Strand Pairing and Side-Chain Fit on an Epimerase/Aldolase Surface

The edge of a β-strand offers hydrogen bonds that almost any extended peptide could make. Recognizing one particular edge means also fitting the side chains around it. That was the problem posed by a ribulose-5-phosphate 4-epimerase-related epimerase/aldolase from Pseudomonadota, where the site was a strand flanked by helices bearing aliphatic and aromatic residues. All structures and outcomes described here were computed, and none was confirmed by experiment.

Target sequence: MAVAACEDGLLQLNQISTEFYQRVGYHPYEGVAFDLDERARIQRSLGNNIAMILQSHGLLSVGRTVADAFYIMYYLNRACEIQMATAQLAALSPIHTIAPHLSQHACEQLNGRGA

Starting 68-residue minibinder: SGRDFFIKLDPETNQIFVRVVEPADEDDIETLRSLGREFGFSFILYYFDEDGDLRTVRYDPDDDEIFN

Modelled complex:
């Protein structure tokens, strides 16, 4: 399961993962359905992030529109799938990660802060 | 808070659970249906109606139908 491959952190492997640089939190799993009090706990854990990896169990995203929240969820899941595939390839050849300063620069460009 | 829509993904079933801060409107529901159809996700939408009661809307892409 791709999300499980990212429990210890989303690696900076590609442009998709750079969009999430320092924008993803990590939170214990609390079940698949929302409960009435979960909003406050989620907001505290989320902080300024746009998504969370729910350790061993799933993803959570947030957005101002339903489409934004969906695409954040979708692309974070895709980044996890790529990381899982990359880990399988690492058994065959070395992999390279993007340096933190380059991930920060790419994230700023994609979010308009680098301009 | 400054965020209105929360989505959880269950990767074992490709099911999403959506919550809105305010009552969902027909445009939000149609947007979810279009995304579920396009990407093959089912969803369960949770929202509170004007009386404060919890409501659910469900979608299954195999049936392409919305259920209350």
């Amino acid at each position: 399961m791709a999300v499980a491959a990212c429990e210890d952190g989303l690696l900076q492997l590609n442009q998709i993962s750079t969009e999430f640089y320092q924008r993803v939190g990590y939170h214990p799993y609390e079940g698949v359905a929302f409960d009435l009090d979960e909003r406050a706990r989620i907001q505290r854990s989320l902080g300024n992030n746009i998504a969370m990896i729910l350790q061993s169990h799933g993803l959570l995203s947030v957005g101002r529109t339903v489409a934004d929240a969906f695409y954040i969820m979708y692309y974070l899941n895709r980044a996890c799938e790529i990381q899982m595939a990359t880990a399988q390839l690492a058994a065959l050849s070395p992999i390279h990660t993007i340096a933190p300063h380059l991930s920060q620069h790419a994230c700023e460009q994609l979010n308009g802060r680098g301009a | 808070s400054g965020r209105d829509f929360f989505i959880k993904l269950d990767p074992e079933t490709n099911q999403i659970f959506v919550r809105v801060v305010e009552p969902a409107d027909e445009d939000d529901i149609e947007t979810l249906r279009s995304l579920g159809r396009e990407f093959g996700f089912s969803f369960i939408l949770y929202y509170f109606d004007e009386d404060g009661d919890l409501r659910t809307v469900r979608y299954d892409p195999d049936d392409d139908e919305i259920f209350n």

The binder's first strand paired with target L59, S61 and G63, while its helix lay against target V66, F70, Y71 and Y74. Each mutant was made from, and compared with, the reference: the best design up to that point. Substitutions always refer to the binder.

(1) R19K was combined with I16V. Binder R19 had rested on target F34 and hydrogen-bonded to the D35 backbone, and binder I16 had touched target F70. Predicted binding was reduced, so the starting design remained the reference. Lysine kept both interactions, but valine met target M73 instead of F70, and binder R3 lost its backbone partners. The shorter side chain at 16 may have covered the target helix less well.

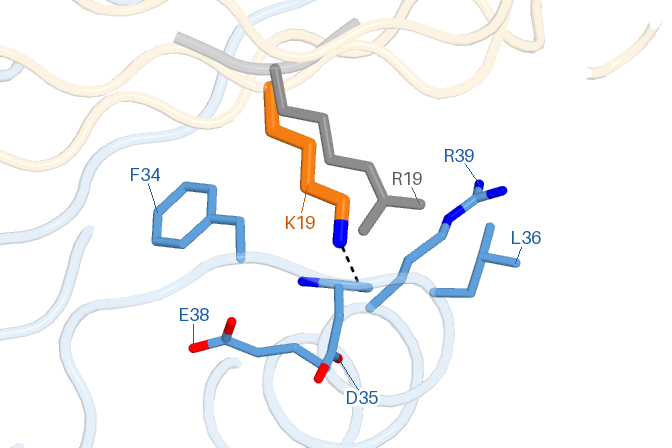
R19K near target F34, D35 and R39, with the old side chain gray, the new one orange and target residues blue. Each close-up shows one of several predicted models, with close polar atoms joined by dashes; the discussion ignores those that don't recur across predictions.

(2) In R3H+K8E+L9F, binder R3 had touched target L46 and V62 and bonded to the G47 and N49 backbones. Binder K8 had contacts that included a salt bridge to target E38, and binder L9 had lain against target L59, M73 and N77. The mutant came out ahead in the prediction and became the reference. Histidine kept only V62, glutamate gave up the salt bridge and hydrogen-bonded to target H57, and phenylalanine retained leucine's partners. The larger ring may have filled that space better, although no substitution was tested alone.

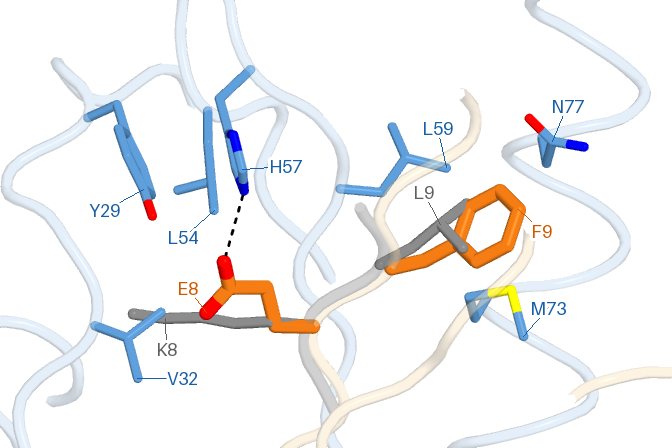
K8E and L9F among target L54, H57, L59, M73 and N77.

(3) L35I+F39A changed two residues of the binder helix that had rested on target F70 and Y71, with binder F39 also reaching Y74. Predicted binding was greatly reduced, and no reliable complex emerged. Removing a ring and introducing β-branching probably spoiled the nonpolar face presented to these aromatic residues.

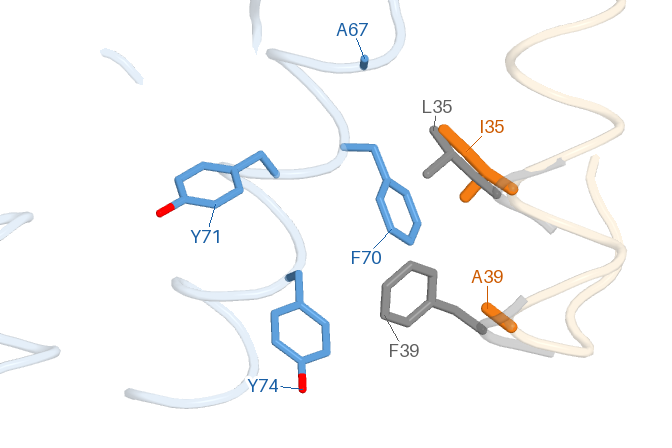
L35I and F39A opposite target F70, Y71 and Y74.

(4) Binder I7 had paired with the backbone of target S61 and nestled among A69, F70 and M73, while binder I16 also touched F70. I7Y+I16M was predicted to weaken binding severely. The binder could not be placed with confidence. Tyrosine may have been too large and polar for the space between strand and helix, though methionine could have contributed.

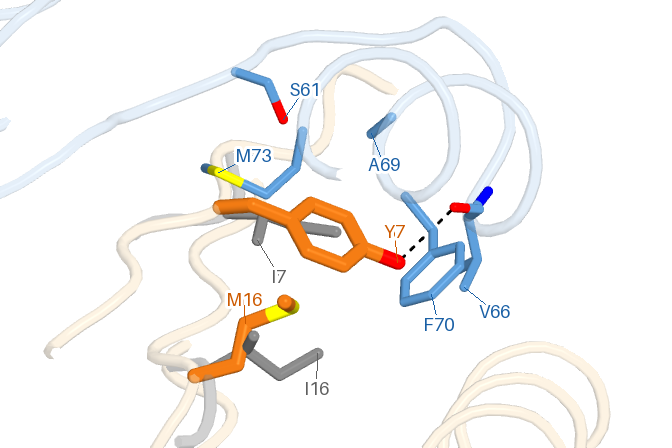
I7Y and I16M beside target S61, A69, F70 and M73.

(5) F9L+D10N+F48H restored leucine where binder F9 had met target L59, M73 and N77. Binder D10 and F48 had only grazed target H57 and F34, respectively. This mutant fell far behind in the prediction. Leucine kept the backbone bond but lost its side-chain contact with L59, and the other new residues made no lasting contact. Poorer filling at 9 was plausible, but the starting design had accommodated leucine, so the accompanying substitutions may have mattered too.

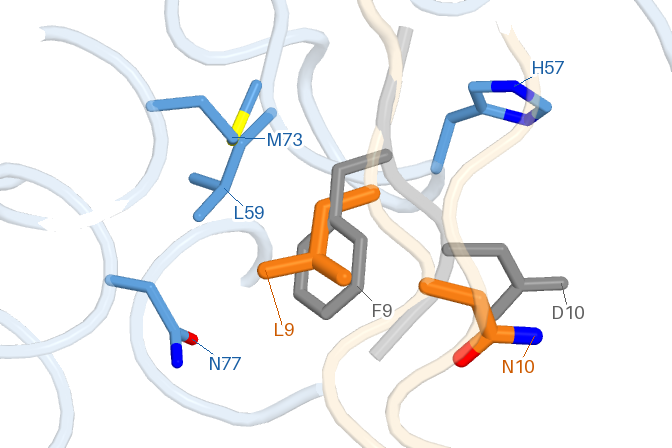
F9L and D10N near target H57, L59, M73 and N77.

(6) F6N+F9S replaced both the ring that touched target Q43 and V62 and the ring that touched target L59, M73 and N77. Predicted binding was reduced. Asparagine met target L60, while serine stayed against M73 and added a hydrogen bond to the L59 backbone. That bond apparently did not repay the lost nonpolar surface. The contacts did not explain why this cost less than the preceding, more conservative mutant.

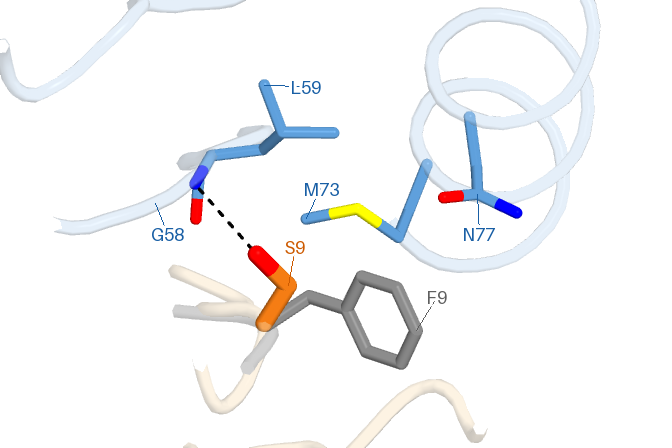
F9S beside target G58, L59, M73 and N77.

(7) Binder F9, against target L59, M73 and N77, and binder L35, against target F70 and Y71, were changed in F9I+L35F. The mutant was predicted to weaken binding greatly, and its placement was uncertain. Both positions stayed hydrophobic, which suggested that shape mattered at one or both.

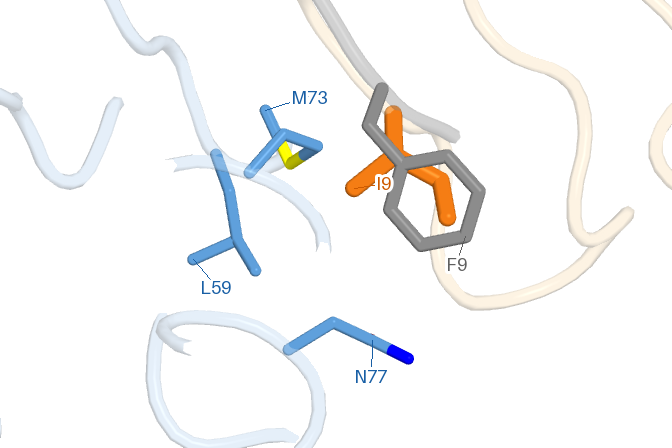
F9I with target L59, M73 and N77.

(8) In F5M+F6Y+V18D, binder F5 had covered target R64, T65 and V66, binder F6 had touched target Q43 and V62, and binder V18 had brushed V66. Predicted binding dropped sharply. Methionine lost R64 and aspartate had no steady partner, although tyrosine added target L46 and L60. A charge at the probably sheltered position 18 may have disturbed the binder's own core, outweighing the added contacts.

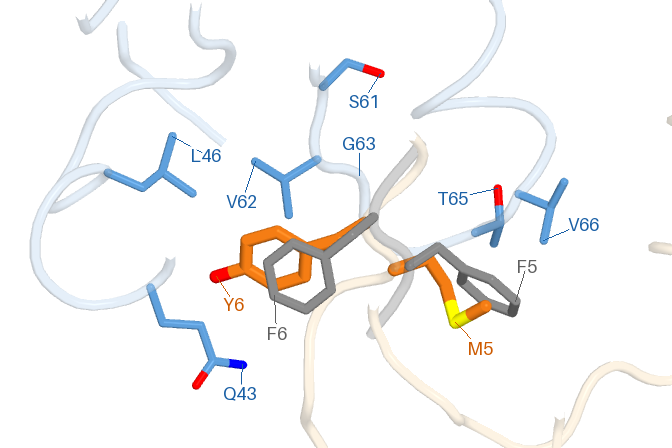
F5M and F6Y near target Q43, L46, V62, T65 and V66.

(9) H3Y+F5K+F9D altered binder H3, which lay on target V62, and the binder rings that met target R64 to V66 and L59, M73 and N77. It came out far behind in the prediction, with no dependable binding arrangement. Burying lysine and aspartate in place of phenylalanines would probably have carried a heavy cost in lost hydration.

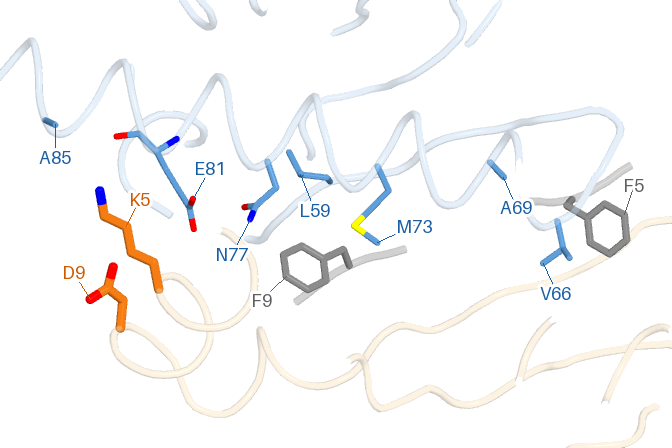
F5K and F9D laid onto the earlier design's pose, near target L59, V66, M73 and N77.

(10) Target V66 had been in contact with binder L32 and, faintly, with binder D28. With D28V+L32Y, predicted binding was much reduced. Valine made no persistent contact, and tyrosine reached target F70 as well as V66. However, binder T31 lost V66 and binder L35 lost target Y71, suggesting that the bulkier ring had shifted the binder helix.

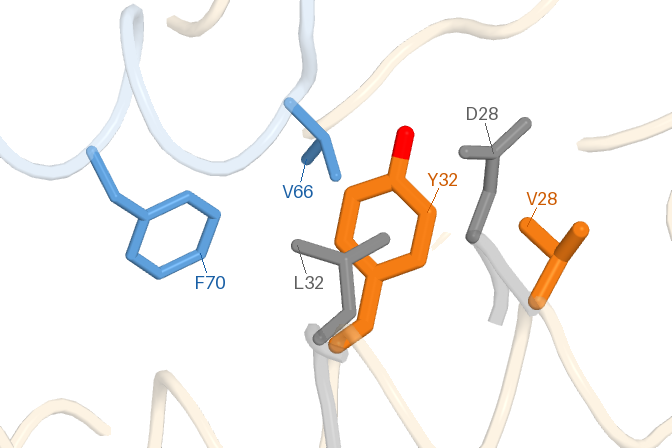
L32Y and D28V near target V66 and F70.

(11) G2N+D4R changed the binder's N-terminal end, where G2 had skimmed target R64 and D4 had made a backbone hydrogen bond with target G63. Predicted binding was improved, and both substitutions entered the reference. Asparagine now lay against R64, and arginine preserved the backbone bond. The added contact may have helped, as may replacing glycine and aspartate, both poor strand formers.

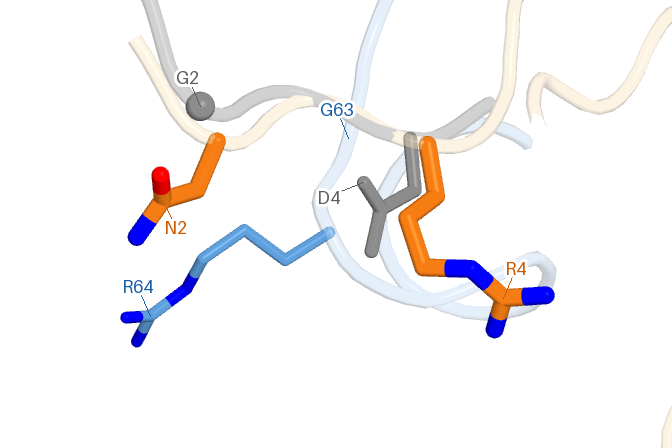
D4R and G2N beside target G63 and R64.

(12) N2I+R19G replaced binder N2, which touched target R64, and binder R19, which touched target F34. The pair was predicted to weaken binding, and the reference stood. Isoleucine only brushed R64, and glycine was left with a marginal approach to target R39. Either lost contact could have been responsible, and glycine may also have loosened the binder's second strand.

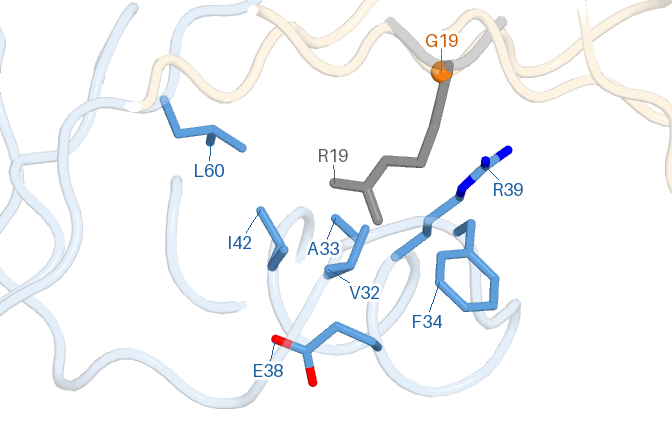
R19G near target F34, E38 and R39.

(13) F9I+L35N again altered the binder residues facing target L59, M73 and N77 and target F70 and Y71. Predicted binding was drastically reduced, and no credible complex was obtained. Asparagine seemed ill suited to an aromatic patch. Because mutant 7 also carried F9I and a change at 35, the two positions could not be separated.

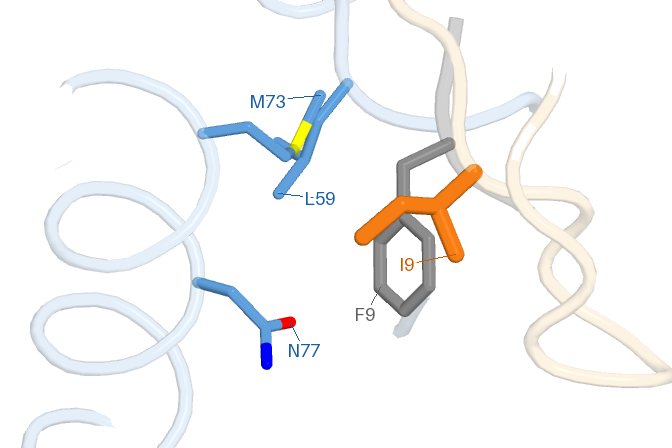
F9I facing target L59, M73 and N77.

(14) D10M+E12D+L54I involved binder D10 and E12, in slight contact with target H57 and M1 respectively, and binder L54, which had no regular partner. Predicted binding was essentially unchanged, and the substitutions were not retained. Methionine settled against H57, while the other two positions stayed peripheral. An extra contact at the rim evidently counted for little here.

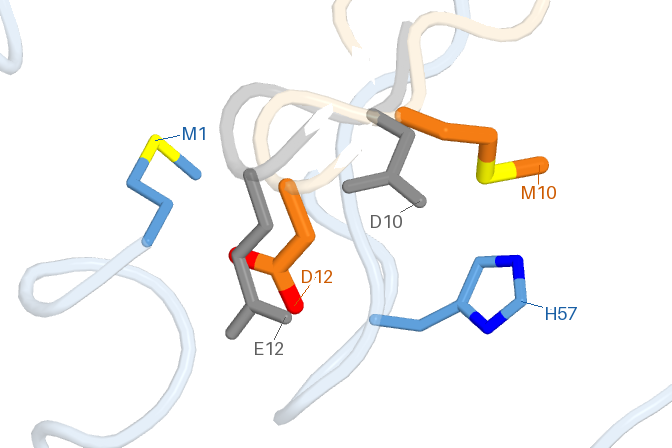
D10M and E12D near target H57 and M1.

(15) In F9Q+L32V+L54I, binder F9 had met target L59, M73 and N77, binder L32 had met target V66, and binder L54 had lain clear of the interface. The mutant finished far behind in the prediction, without a trustworthy placement. Since L54I had been tolerated in mutant 14, the likelier causes were polar glutamine at 9 and the shorter valine at 32.

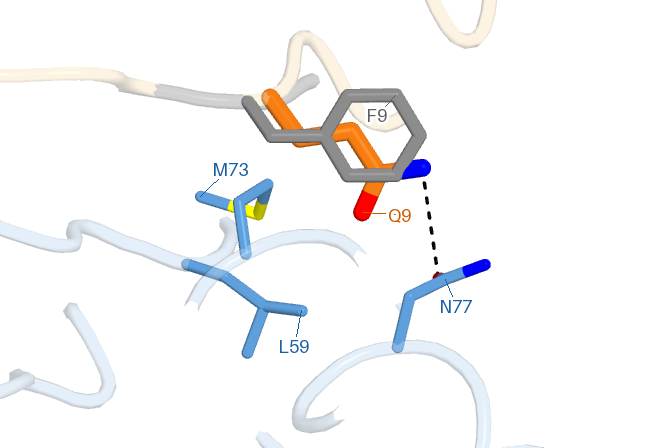
F9Q among target L59, M73 and N77.

(16) E8P+F39Y changed binder E8, which touched target L54, and binder F39, which touched target F70, Y71 and Y74. It was predicted to weaken binding markedly. Proline met target L60 instead, and tyrosine kept all the aromatic partners, so the contacts offered little explanation. Proline lacks an amide hydrogen and may have strained the pairing strand, although the new hydroxyl could also have been unfavorable.

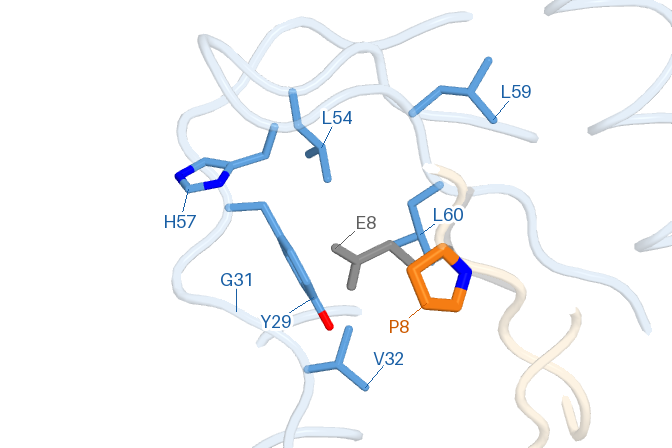
E8P near target L54, H57, L59 and L60.

(17) Binder R4 had hydrogen-bonded through its backbone to target G63, and binder D10 had grazed target H57. R4E+D10N came out behind in the prediction. Glutamate lost the bond and only skirted target Q43 and G63, asparagine remained marginal, and binder F9 lost side-chain contact with target L59. The strand seemed to have loosened. Negative charge alone was an incomplete explanation, because aspartate at 4 had earlier made the same bond.

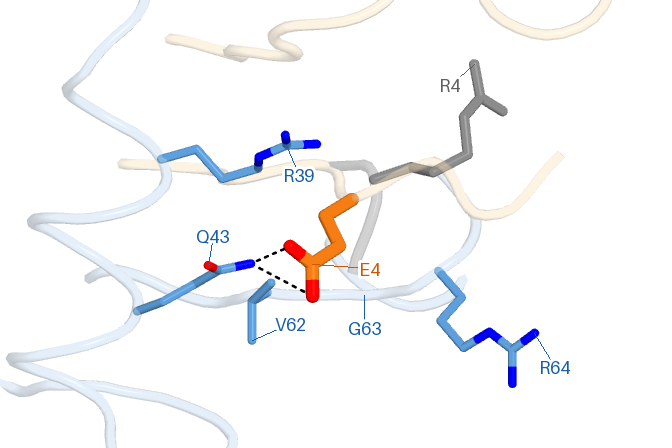
R4E near target Q43, G63 and R64.

(18) I16W+F41I changed binder I16, which by then touched target F70 and M73, and binder F41, which touched F70. The mutant was predicted to strengthen binding and became the reference. Tryptophan spanned F70, M73 and Y74, and isoleucine met both F70 and Y74. The broad indole probably covered more of the target helix, perhaps in room freed by the smaller residue at 41.

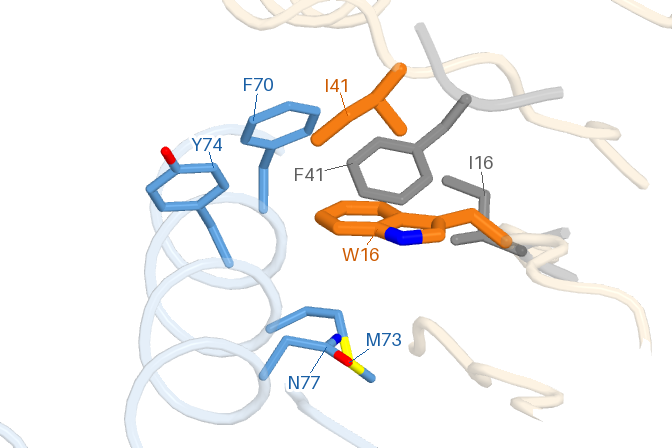
I16W and F41I against target F70, M73 and Y74.

Mutant 18 was the best design overall, carrying G2N+R3H+D4R+K8E+L9F+I16W+F41I. Its modelled interface was confident, and its predicted binding was greatly improved over the start.

Final sequence: SNHRFFIEFDPETNQWFVRVVEPADEDDIETLRSLGREFGISFILYYFDEDGDLRTVRYDPDDDEIFN

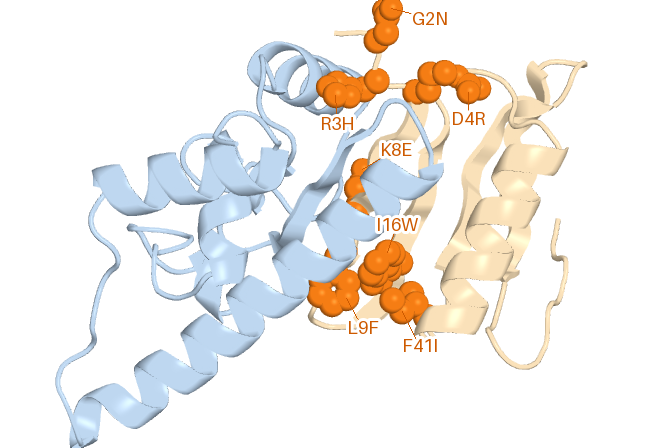
The final complex, with the target pale blue, the binder pale orange and side chains that differ from the start as orange spheres.

For this target, the predictions favored an unbroken binder strand, with positions 4 and 5 bonded to the backbone of target G63, position 7 to S61 and position 9 to L59. Its preferred side chains were nonpolar: phenylalanine at 5 against target R64 to V66, phenylalanine at 6 against Q43, L60 and V62, compact isoleucine at 7 among A69, F70 and M73, and phenylalanine at 9 among L59, M73 and N77. Asparagine at 2 with arginine at 4 suited the strand's beginning.

The target helix was best covered by binder leucines at 32 and 35, phenylalanine at 39, and tryptophan at 16 together with isoleucine at 41, collectively spanning target V66 to Y74. The predictions disfavored mutants with polar or charged residues in these nonpolar positions, bulky rings at 7, 32 or 35, or proline or glycine within the binder's strands. Because substitutions always came in groups, these preferences were inferences from combinations, and additional contacts alone did not ensure better predicted binding.